# Minibinder design against a pentapeptide repeat protein

The target is a pentapeptide repeat-containing protein from Cyanobacteriota.

Target sequence: MRRVRDIDLLTAYLKGDRQFRETDLSHADFFAADLRDIDFTGSDLTNAYLPYANLSQSCLSGSQLFGAELDNAKLYQTDLSGADLRGVNLARASLRGANLHGANLQGANLQGADLYDADLTQTNLQHANLSRANFAFAQLMGADVRGSNFFRARNLDLRGAMLDSMTIRPDGYRADHY

Starting binder: MSKELRFEIKMRMWKLAQTAETDEEYMEKVLALLKEKGVTDPEEAKKLITIAILMRAQAKKRKQ

In silico complex, binder last:
């Protein structure tokens, strides 16, 4: 996998380049970067620093985002299908219309994230923090939400998801409380 | 440099990139910010200035 420096990518992006498939961008510093419409398919963004970045309408399908910081990022209609998002910080990110189908979000922080109309089908959300997140029109069929926290989540529909006794419902009670 | 200080510098550079009227005003304020925050290592300062320049270029392109 070819390594590209964050500064070189940003320079190329300003020149109109959008194709960065299967690229080593681990630890890249993309704080507040405009990366709309970029193709990061299969790329390595492990531990990348992306707070406030705009990745709207970008493709990160099958990418490695383990441990990345994406708090407050804009991910409108972003393709994250099959991505490795374990331990990612997505607090307060906008994921409206994002495709997270089959993604691994185990242990991710999605506190206050906006998941309006997101595809979360078949996701691994085990032990994720989804407190205060907005799930209006989100799809959770086949998602694994064992041990996850939905305290004060809005518009949650868990039909077809896998829960356990440690899953925290929006009202703060564990799933087996009732 | 601490993670908190680095975040603060980048956030302020990003906000300045969107609000400064000229590139000269922007760079003057970025350099003043680095001095205010005690950024003395020349290699770290060079990296932050490069980031600042890229932030400004992106901000100007978004306004078009």
């Amino acid at each position: 996998m070819r390594r590209v420096r964050d500064i070189d990518l940003l320079t190329a992006y300003l020149k109109g380049d959008r194709q960065f498939r299967e690229t080593d961008l681990s630890h890249a510093d993309f704080f507040a970067a405009d990366l709309r419409d970029i193709d990061f398919t299969g790329s390595d963004l492990t531990n990348a620093y992306l707070p406030y970045a705009n990745l709207s309408q970008s493709c990160l399908s099958g990418s490695q985002l383990f441990g990345a910081e994406l708090d407050n990022a804009k991910l409108y209609q972003t393709d994250l299908s099959g991505a490795d998002l374990r331990g990612v910080n997505l607090a307060r990110a906008s994921l409206r219309g994002a495709n997270l189908h089959g993604a691994n979000l185990q242990g991710a922080n999605l506190q206050g994230a906006d998941l309006y109309d997101a595809d979360l089908t078949q996701t691994n959300l085990q032990h994720a923090n989804l407190s205060r997140a907005n799930f209006a029109f989100a799809q959770l069929m086949g998602a694994d939400v064992r041990g996850s926290n939905f305290f004060r989540a809005r518009n949650l529909d868990l039909r077809g998801a896998m829960l356990d006794s440690m899953t925290i419902r929006p009202d703060g009670y564990r799933a087996d409380h009732y | 440099m601490s993670k908190e200080l680095r975040f603060e510098i980048k956030m302020r550079m990003w906000k300045l990139a969107q609000t400064a009227e000229t590139d000269e005003e922007y760079m003057e304020k970025v350099l003043a910010l680095l001095k205010e925050k005690g950024v003395t290592d020349p290699e770290e300062a060079k990296k932050l200035i490069t980031i600042a320049i890229l932030m400004r270029a992106q901000a100007k392109k978004r306004k078009q």

All structures here are predicted, and every binding outcome is computed from them rather than measured.

## T50V and M55R

Both swaps are in helix 3 of the binder, where Thr50 rests on the target's Ile7 and Met55 on its Phe31. Predicted binding is sharply reduced, and the starting design remains the parent. The variant has no reliable docked position. A charged arginine may suit the Phe31 ring less well than methionine, but the two swaps cannot be judged separately.

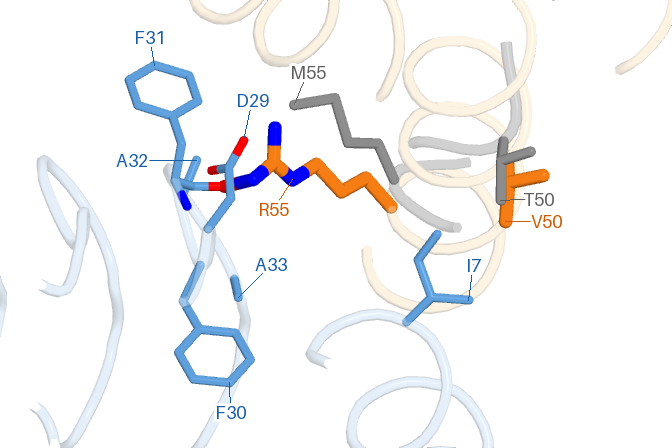
M55R and T50V near target Ile7 and Asp29 to Ala33, with old side chains in gray, new ones in orange and target residues in blue. Dashes in these pictures mark polar contacts in a single prediction; only those that persist from model to model count as bonds in the text.

## K3H and M11S

In binder helix 1, Lys3 forms a salt bridge with target Glu69, and Met11 lies against target Phe31 and Tyr52. Predicted affinity falls steeply, so neither swap is kept. No convincing complex emerges. Histidine is usually uncharged and serine is small and polar, so the loss of either the ion pair or the hydrophobic cover could be responsible.

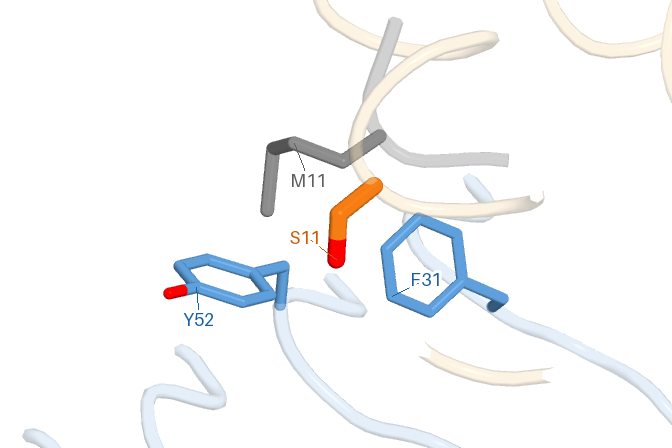
M11S beside target Phe31 and Tyr52.

## K47Y

Lys47, in binder helix 3, has no lasting contact with the target. Replacing it with tyrosine is predicted to be beneficial, and this design becomes the parent. Tyr47 hydrogen-bonds to target Asp6 and packs against both Asp6 and Ile7. The gain probably reflects a side chain that offers a polar hydroxyl to the acid and a broad ring to the neighboring hydrophobic surface.

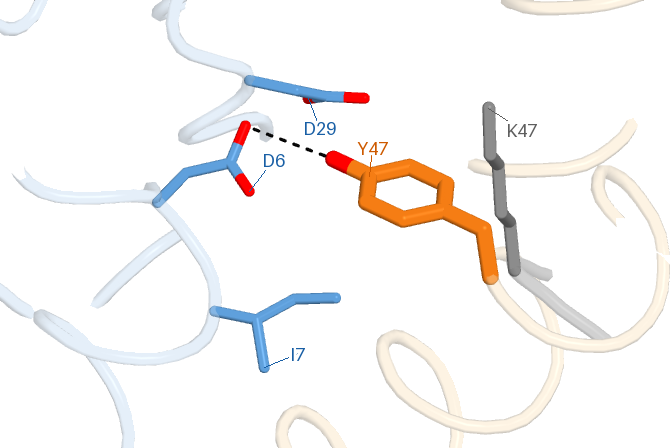
K47Y with target Asp6, Ile7 and Asp29.

## K10L

Lys10, in binder helix 1, lies against target Asp29 and Phe31 and forms a salt bridge with Asp29. With leucine there, predicted affinity increases, and the swap is carried forward. Leu10 packs against target Phe31 and Tyr49, while the binder's Arg6 now pairs with Asp29. The design seems to gain nonpolar packing on the aromatic rings without leaving the acid unpartnered.

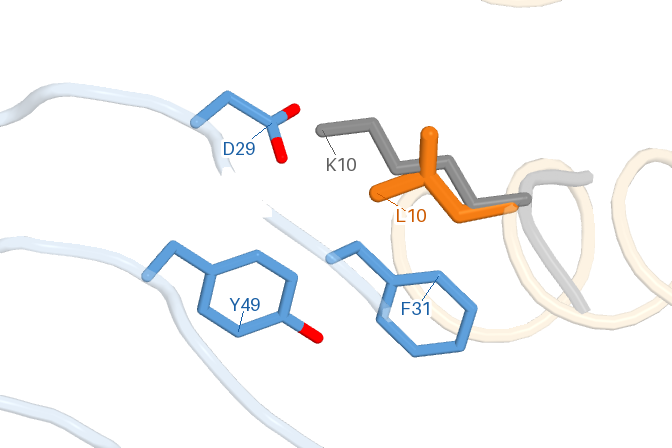
K10L with target Asp29, Phe31 and Tyr49.

## W14L and Y47M

The binder's Trp14, in helix 1, covers target Ala32 and Tyr52, while its Tyr47 engages target Asp6 and Ile7. The pair of swaps is predicted to be strongly deleterious and is dropped. The binder can no longer be placed with confidence. Both replacements are hydrophobic, but they lack the large flat rings, and methionine lacks the hydroxyl, so either could contribute.

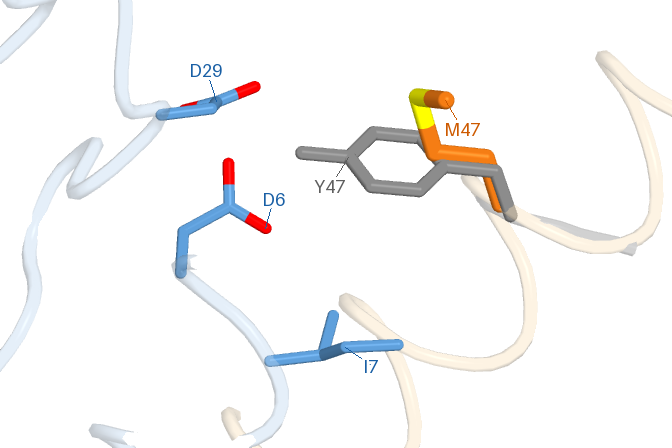
Y47M overlaid on the parent's pose, near target Asp6, Ile7 and Asp29.

## K46E

This swap reverses the charge of binder Lys46, a helix 3 residue with no persistent target contact. Predicted binding is greatly reduced, and the parent stands. Glu46 does not engage the target either, although the adjacent Tyr47 stops packing on target Asp6. That small change hardly explains so large a loss. Added negative charge may be unfavorable on a binder that faces several target acids.

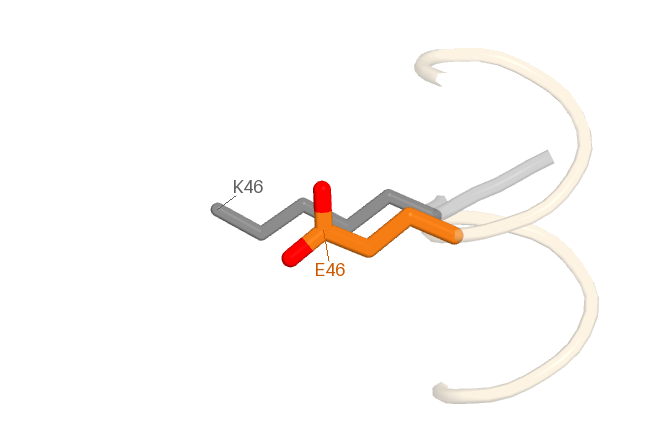
K46E, with no target residue close enough to show.

## L54I

Leu54, in binder helix 3, sits on Ile7 and Leu10 of a target helix. With its isomer isoleucine, predicted affinity decreases, so leucine stays. Ile54 keeps the contact with target Leu10 but trades Ile7 for Leu14. Since the two side chains are equally large and similarly hydrophobic, shape probably matters: isoleucine branches closer to the backbone and appears to fit less well.

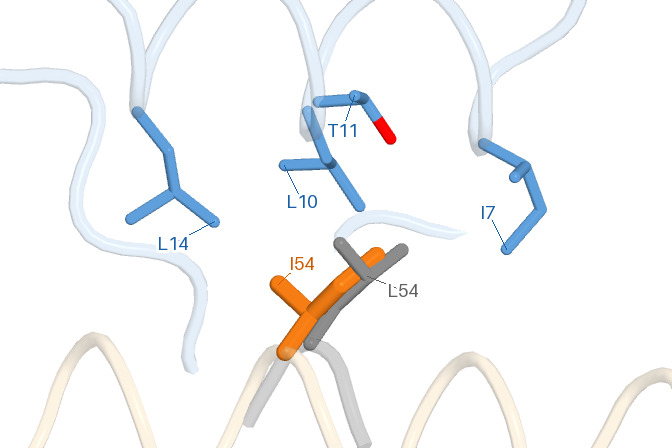
L54I with target Ile7, Leu10, Thr11 and Leu14.

## E28S and Y47K

Glu28, in binder helix 2, makes no regular contact with the target. The other swap returns binder Tyr47, the partner of target Asp6 and Ile7, to lysine. Predicted binding is reduced, and the design is set aside. Neither new residue holds on to the target. Losing the tyrosine is the likely cause, as it undoes the earlier gain from K47Y.

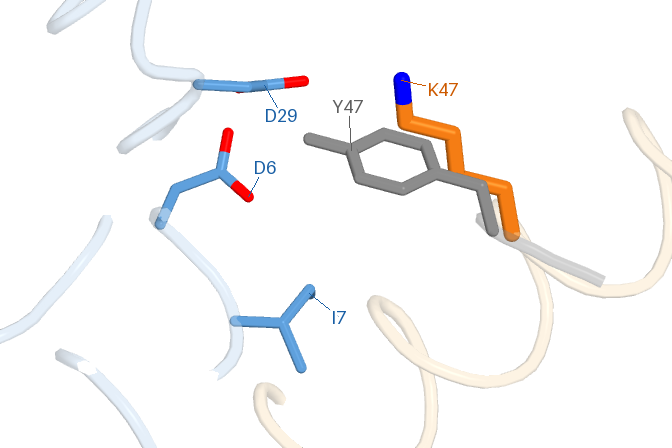
Y47K with target Asp6, Ile7 and Asp29.

## I51M and K61A

In binder helix 3, Ile51 only grazes target Ile7, Leu10 and Asp29, and Lys61 hydrogen-bonds to the backbone of target Leu14. Predicted affinity rises, and both swaps enter the parent. Met51 packs against the residues that isoleucine merely brushed, while Ala61 loses contact with the target. Methionine's longer, flexible chain plausibly fills a gap, although neither swap is tested alone.

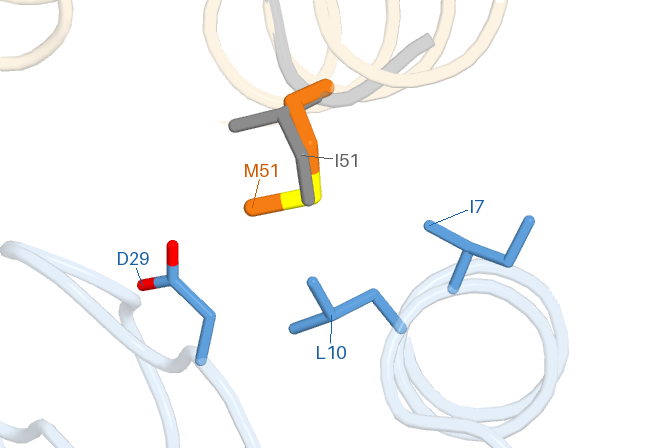
I51M with target Ile7, Leu10 and Asp29.

## T22S

Thr22 lies in a binder loop and has no stable contact with the target. The swap to serine is predicted to be about neutral, and the parent is retained. Ser22 is likewise uninvolved in the interface, where the removal of a loop methyl group would be expected to matter little.

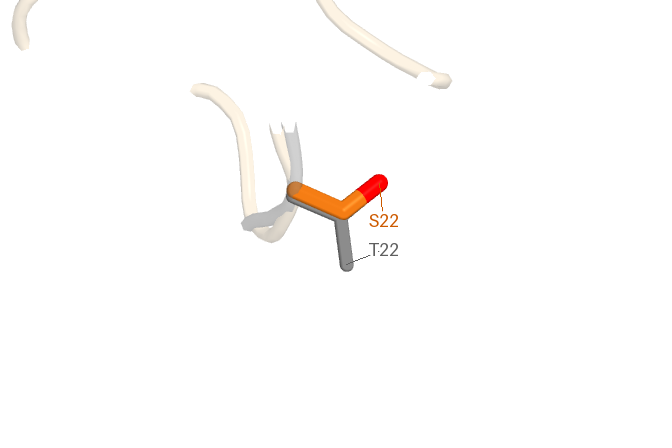
T22S, with no target residue within drawing range.

## Y26V and E28S

Tyr26 and Glu28 both belong to binder helix 2, and neither touches the target consistently. Predicted binding is improved, making this design the new parent. Val26 and Ser28 also stay out of the interface, and binder Met51 loses its packing on target Ile7, so the contacts do not account for the gain. An indirect effect on helix packing or overall charge is possible, but it cannot be assigned to either swap.

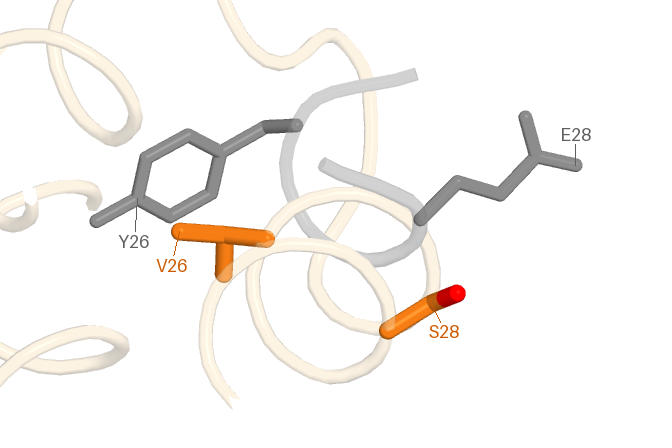
Y26V and E28S, with no target residue near enough to draw.

## L54D

Aspartate replaces binder Leu54, which packs against target Ile7 and Leu10. Predicted affinity falls drastically, and the swap is rejected. No dependable binding arrangement is found. A carboxylate pressed against these nonpolar side chains would shed water without gaining a polar partner, which probably makes it much costlier than the change of shape in L54I.

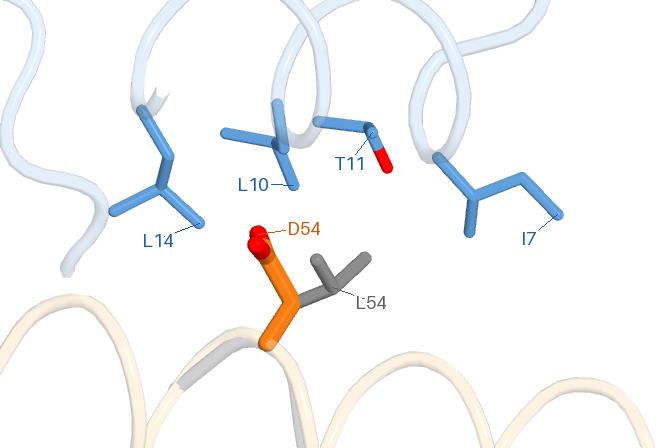
L54D superposed on the parent's pose, with target Ile7, Leu10, Thr11 and Leu14.

## Y47D

Here binder Tyr47, which hydrogen-bonds to target Asp6 and lies against Asp6 and Ile7, becomes aspartate. The change is predicted to be deleterious, and tyrosine is kept. Asp47 makes no sustained contact, and binder Met51 shifts from target Leu10 to Asp29. Like lysine, aspartate lacks the ring that seems to suit this spot, and it may also be repelled by Asp6.

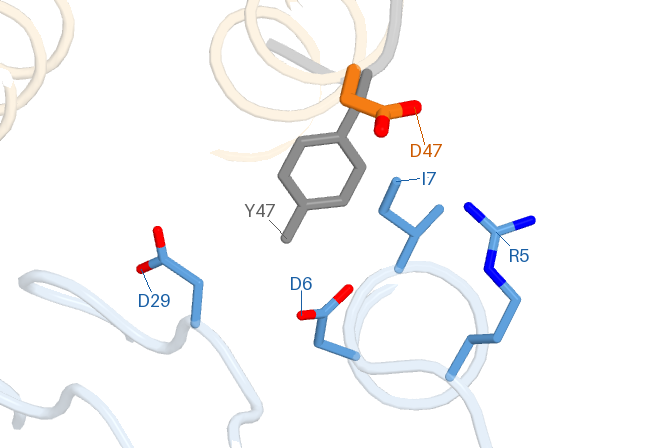
Y47D with target Arg5, Asp6, Ile7 and Asp29.

## L10V and R62M

Binder Leu10 packs on target Phe31 and Tyr49, while binder Arg62, late in helix 3, only skims target Asp34 and Arg36. Predicted affinity decreases, leaving the parent in place. Val10 keeps Phe31 but loses Tyr49, Met62 just brushes Asp34, and binder Trp14 picks up a contact with Phe31. Valine may be too short to span the two rings, though removing the positive charge near Asp34 could also count.

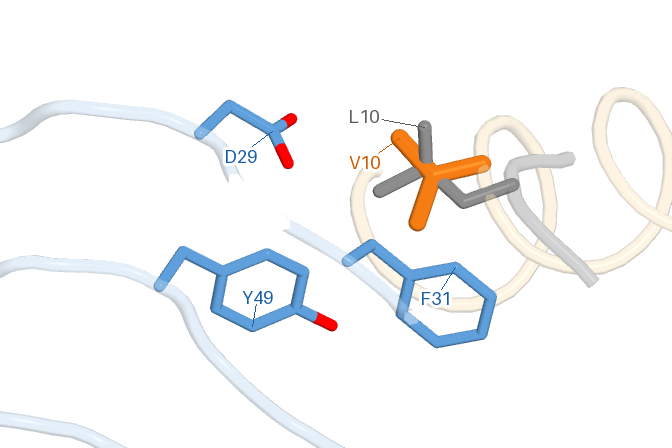
L10V with target Asp29, Phe31 and Tyr49.

## Y47Q and Q58D

Binder Tyr47 contacts target Asp6 and Ile7. Further along helix 3, Gln58 packs against target Leu14 and Asp34 and hydrogen-bonds to the Asp34 backbone. Predicted binding is severely reduced, and both swaps are discarded. The docking becomes too uncertain to read contacts from. Glutamine lacks tyrosine's ring, and aspartate at 58 cannot donate a side-chain hydrogen bond and would bring like charges together, so both may do harm.

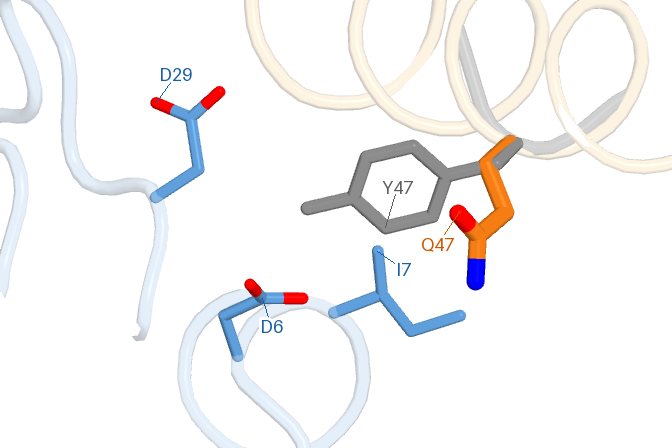
Y47Q placed on the parent's pose, with target Asp6, Ile7 and Asp29.

## F7V and L54V

Phe7, in binder helix 1, lies against target Phe31 and Tyr52, and binder Leu54 against target Ile7 and Leu10. The two valines are predicted to be highly deleterious and are not adopted. Val7 touches target Tyr49 instead, and Val54 retains only Leu10. Binder Met11 also loses target Tyr52, while binder Trp14 gains Phe31. The smaller side chains probably leave both hydrophobic patches underfilled.

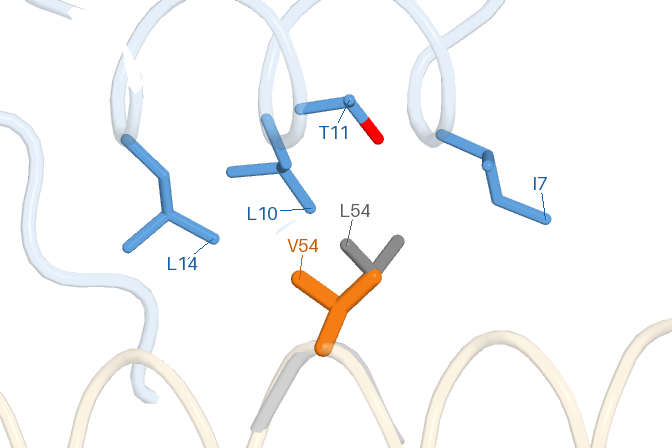
L54V with target Ile7, Leu10, Thr11 and Leu14.

## L54A and A57V

In binder helix 3, Leu54 covers target Ile7 and Leu10, and Ala57 meets target Leu14. Predicted affinity falls by a wide margin, and the parent is unchanged. The variant yields no trustworthy complex. Alanine at 54 probably leaves a cavity, in line with the other losses at this position, and valine at 57 may crowd Leu14, but their effects are not separated.

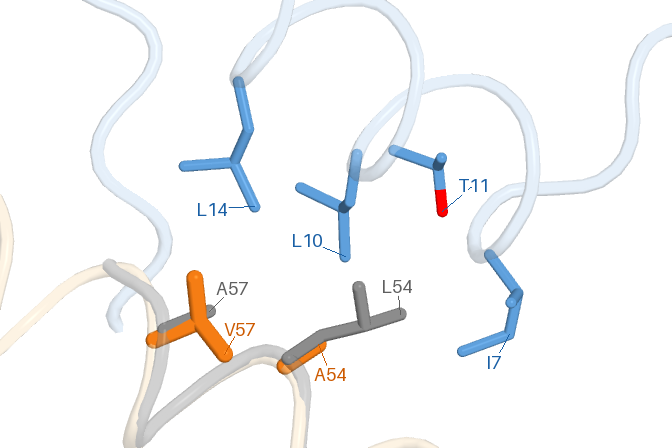
L54A and A57V with target Ile7, Leu10, Thr11 and Leu14.

## Final design

The best design carries K10L, Y26V, E28S, K47Y, I51M and K61A. Its predicted binding is greatly improved over the start, and its interface is modelled with confidence.

Final binder: MSKELRFEILMRMWKLAQTAETDEEVMSKVLALLKEKGVTDPEEAKYLITMAILMRAQAKARKQ

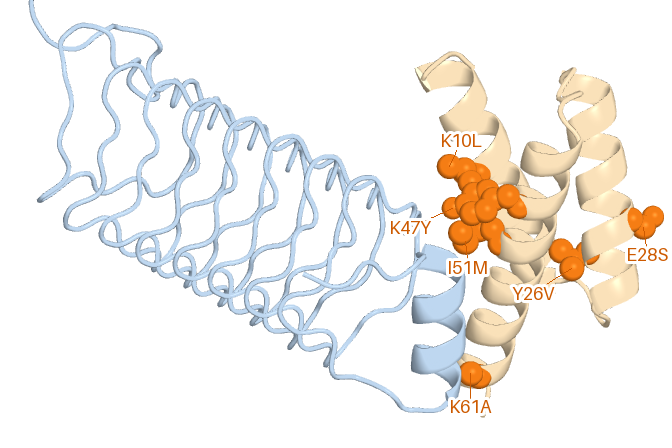
The whole final complex, with the target in pale blue, the binder in pale orange and side chains that differ from the start as orange spheres.

## What the target wants

The predictions favor close hydrophobic packing on two target patches. Against the helix bearing Ile7, Leu10 and Leu14, the binder presents Thr50, Met51, Leu54 and Ala57. Single swaps support leucine at 54 over isoleucine or aspartate, and tyrosine at 47, where it reaches target Asp6 and Ile7, over lysine or aspartate.

Against the target's Phe31, Ala32, Tyr49 and Tyr52, the predictions favor sizable nonpolar side chains: binder Phe7, Leu10, Met11 and Trp14. Only Leu10 is supported by a single swap, and the others rest on contacts and paired changes. Around these patches, the final model pairs binder Lys3 with target Glu69, binder Arg6 with target Asp29, and binder Gln58 with the target's Asp34 backbone.

The predictions argue against shrinking the hydrophobic side chains and against acids at binder positions 46, 47 and 54. They also show that residues outside the interface, such as 46 or the pair 26 and 28, cannot be assumed to be neutral.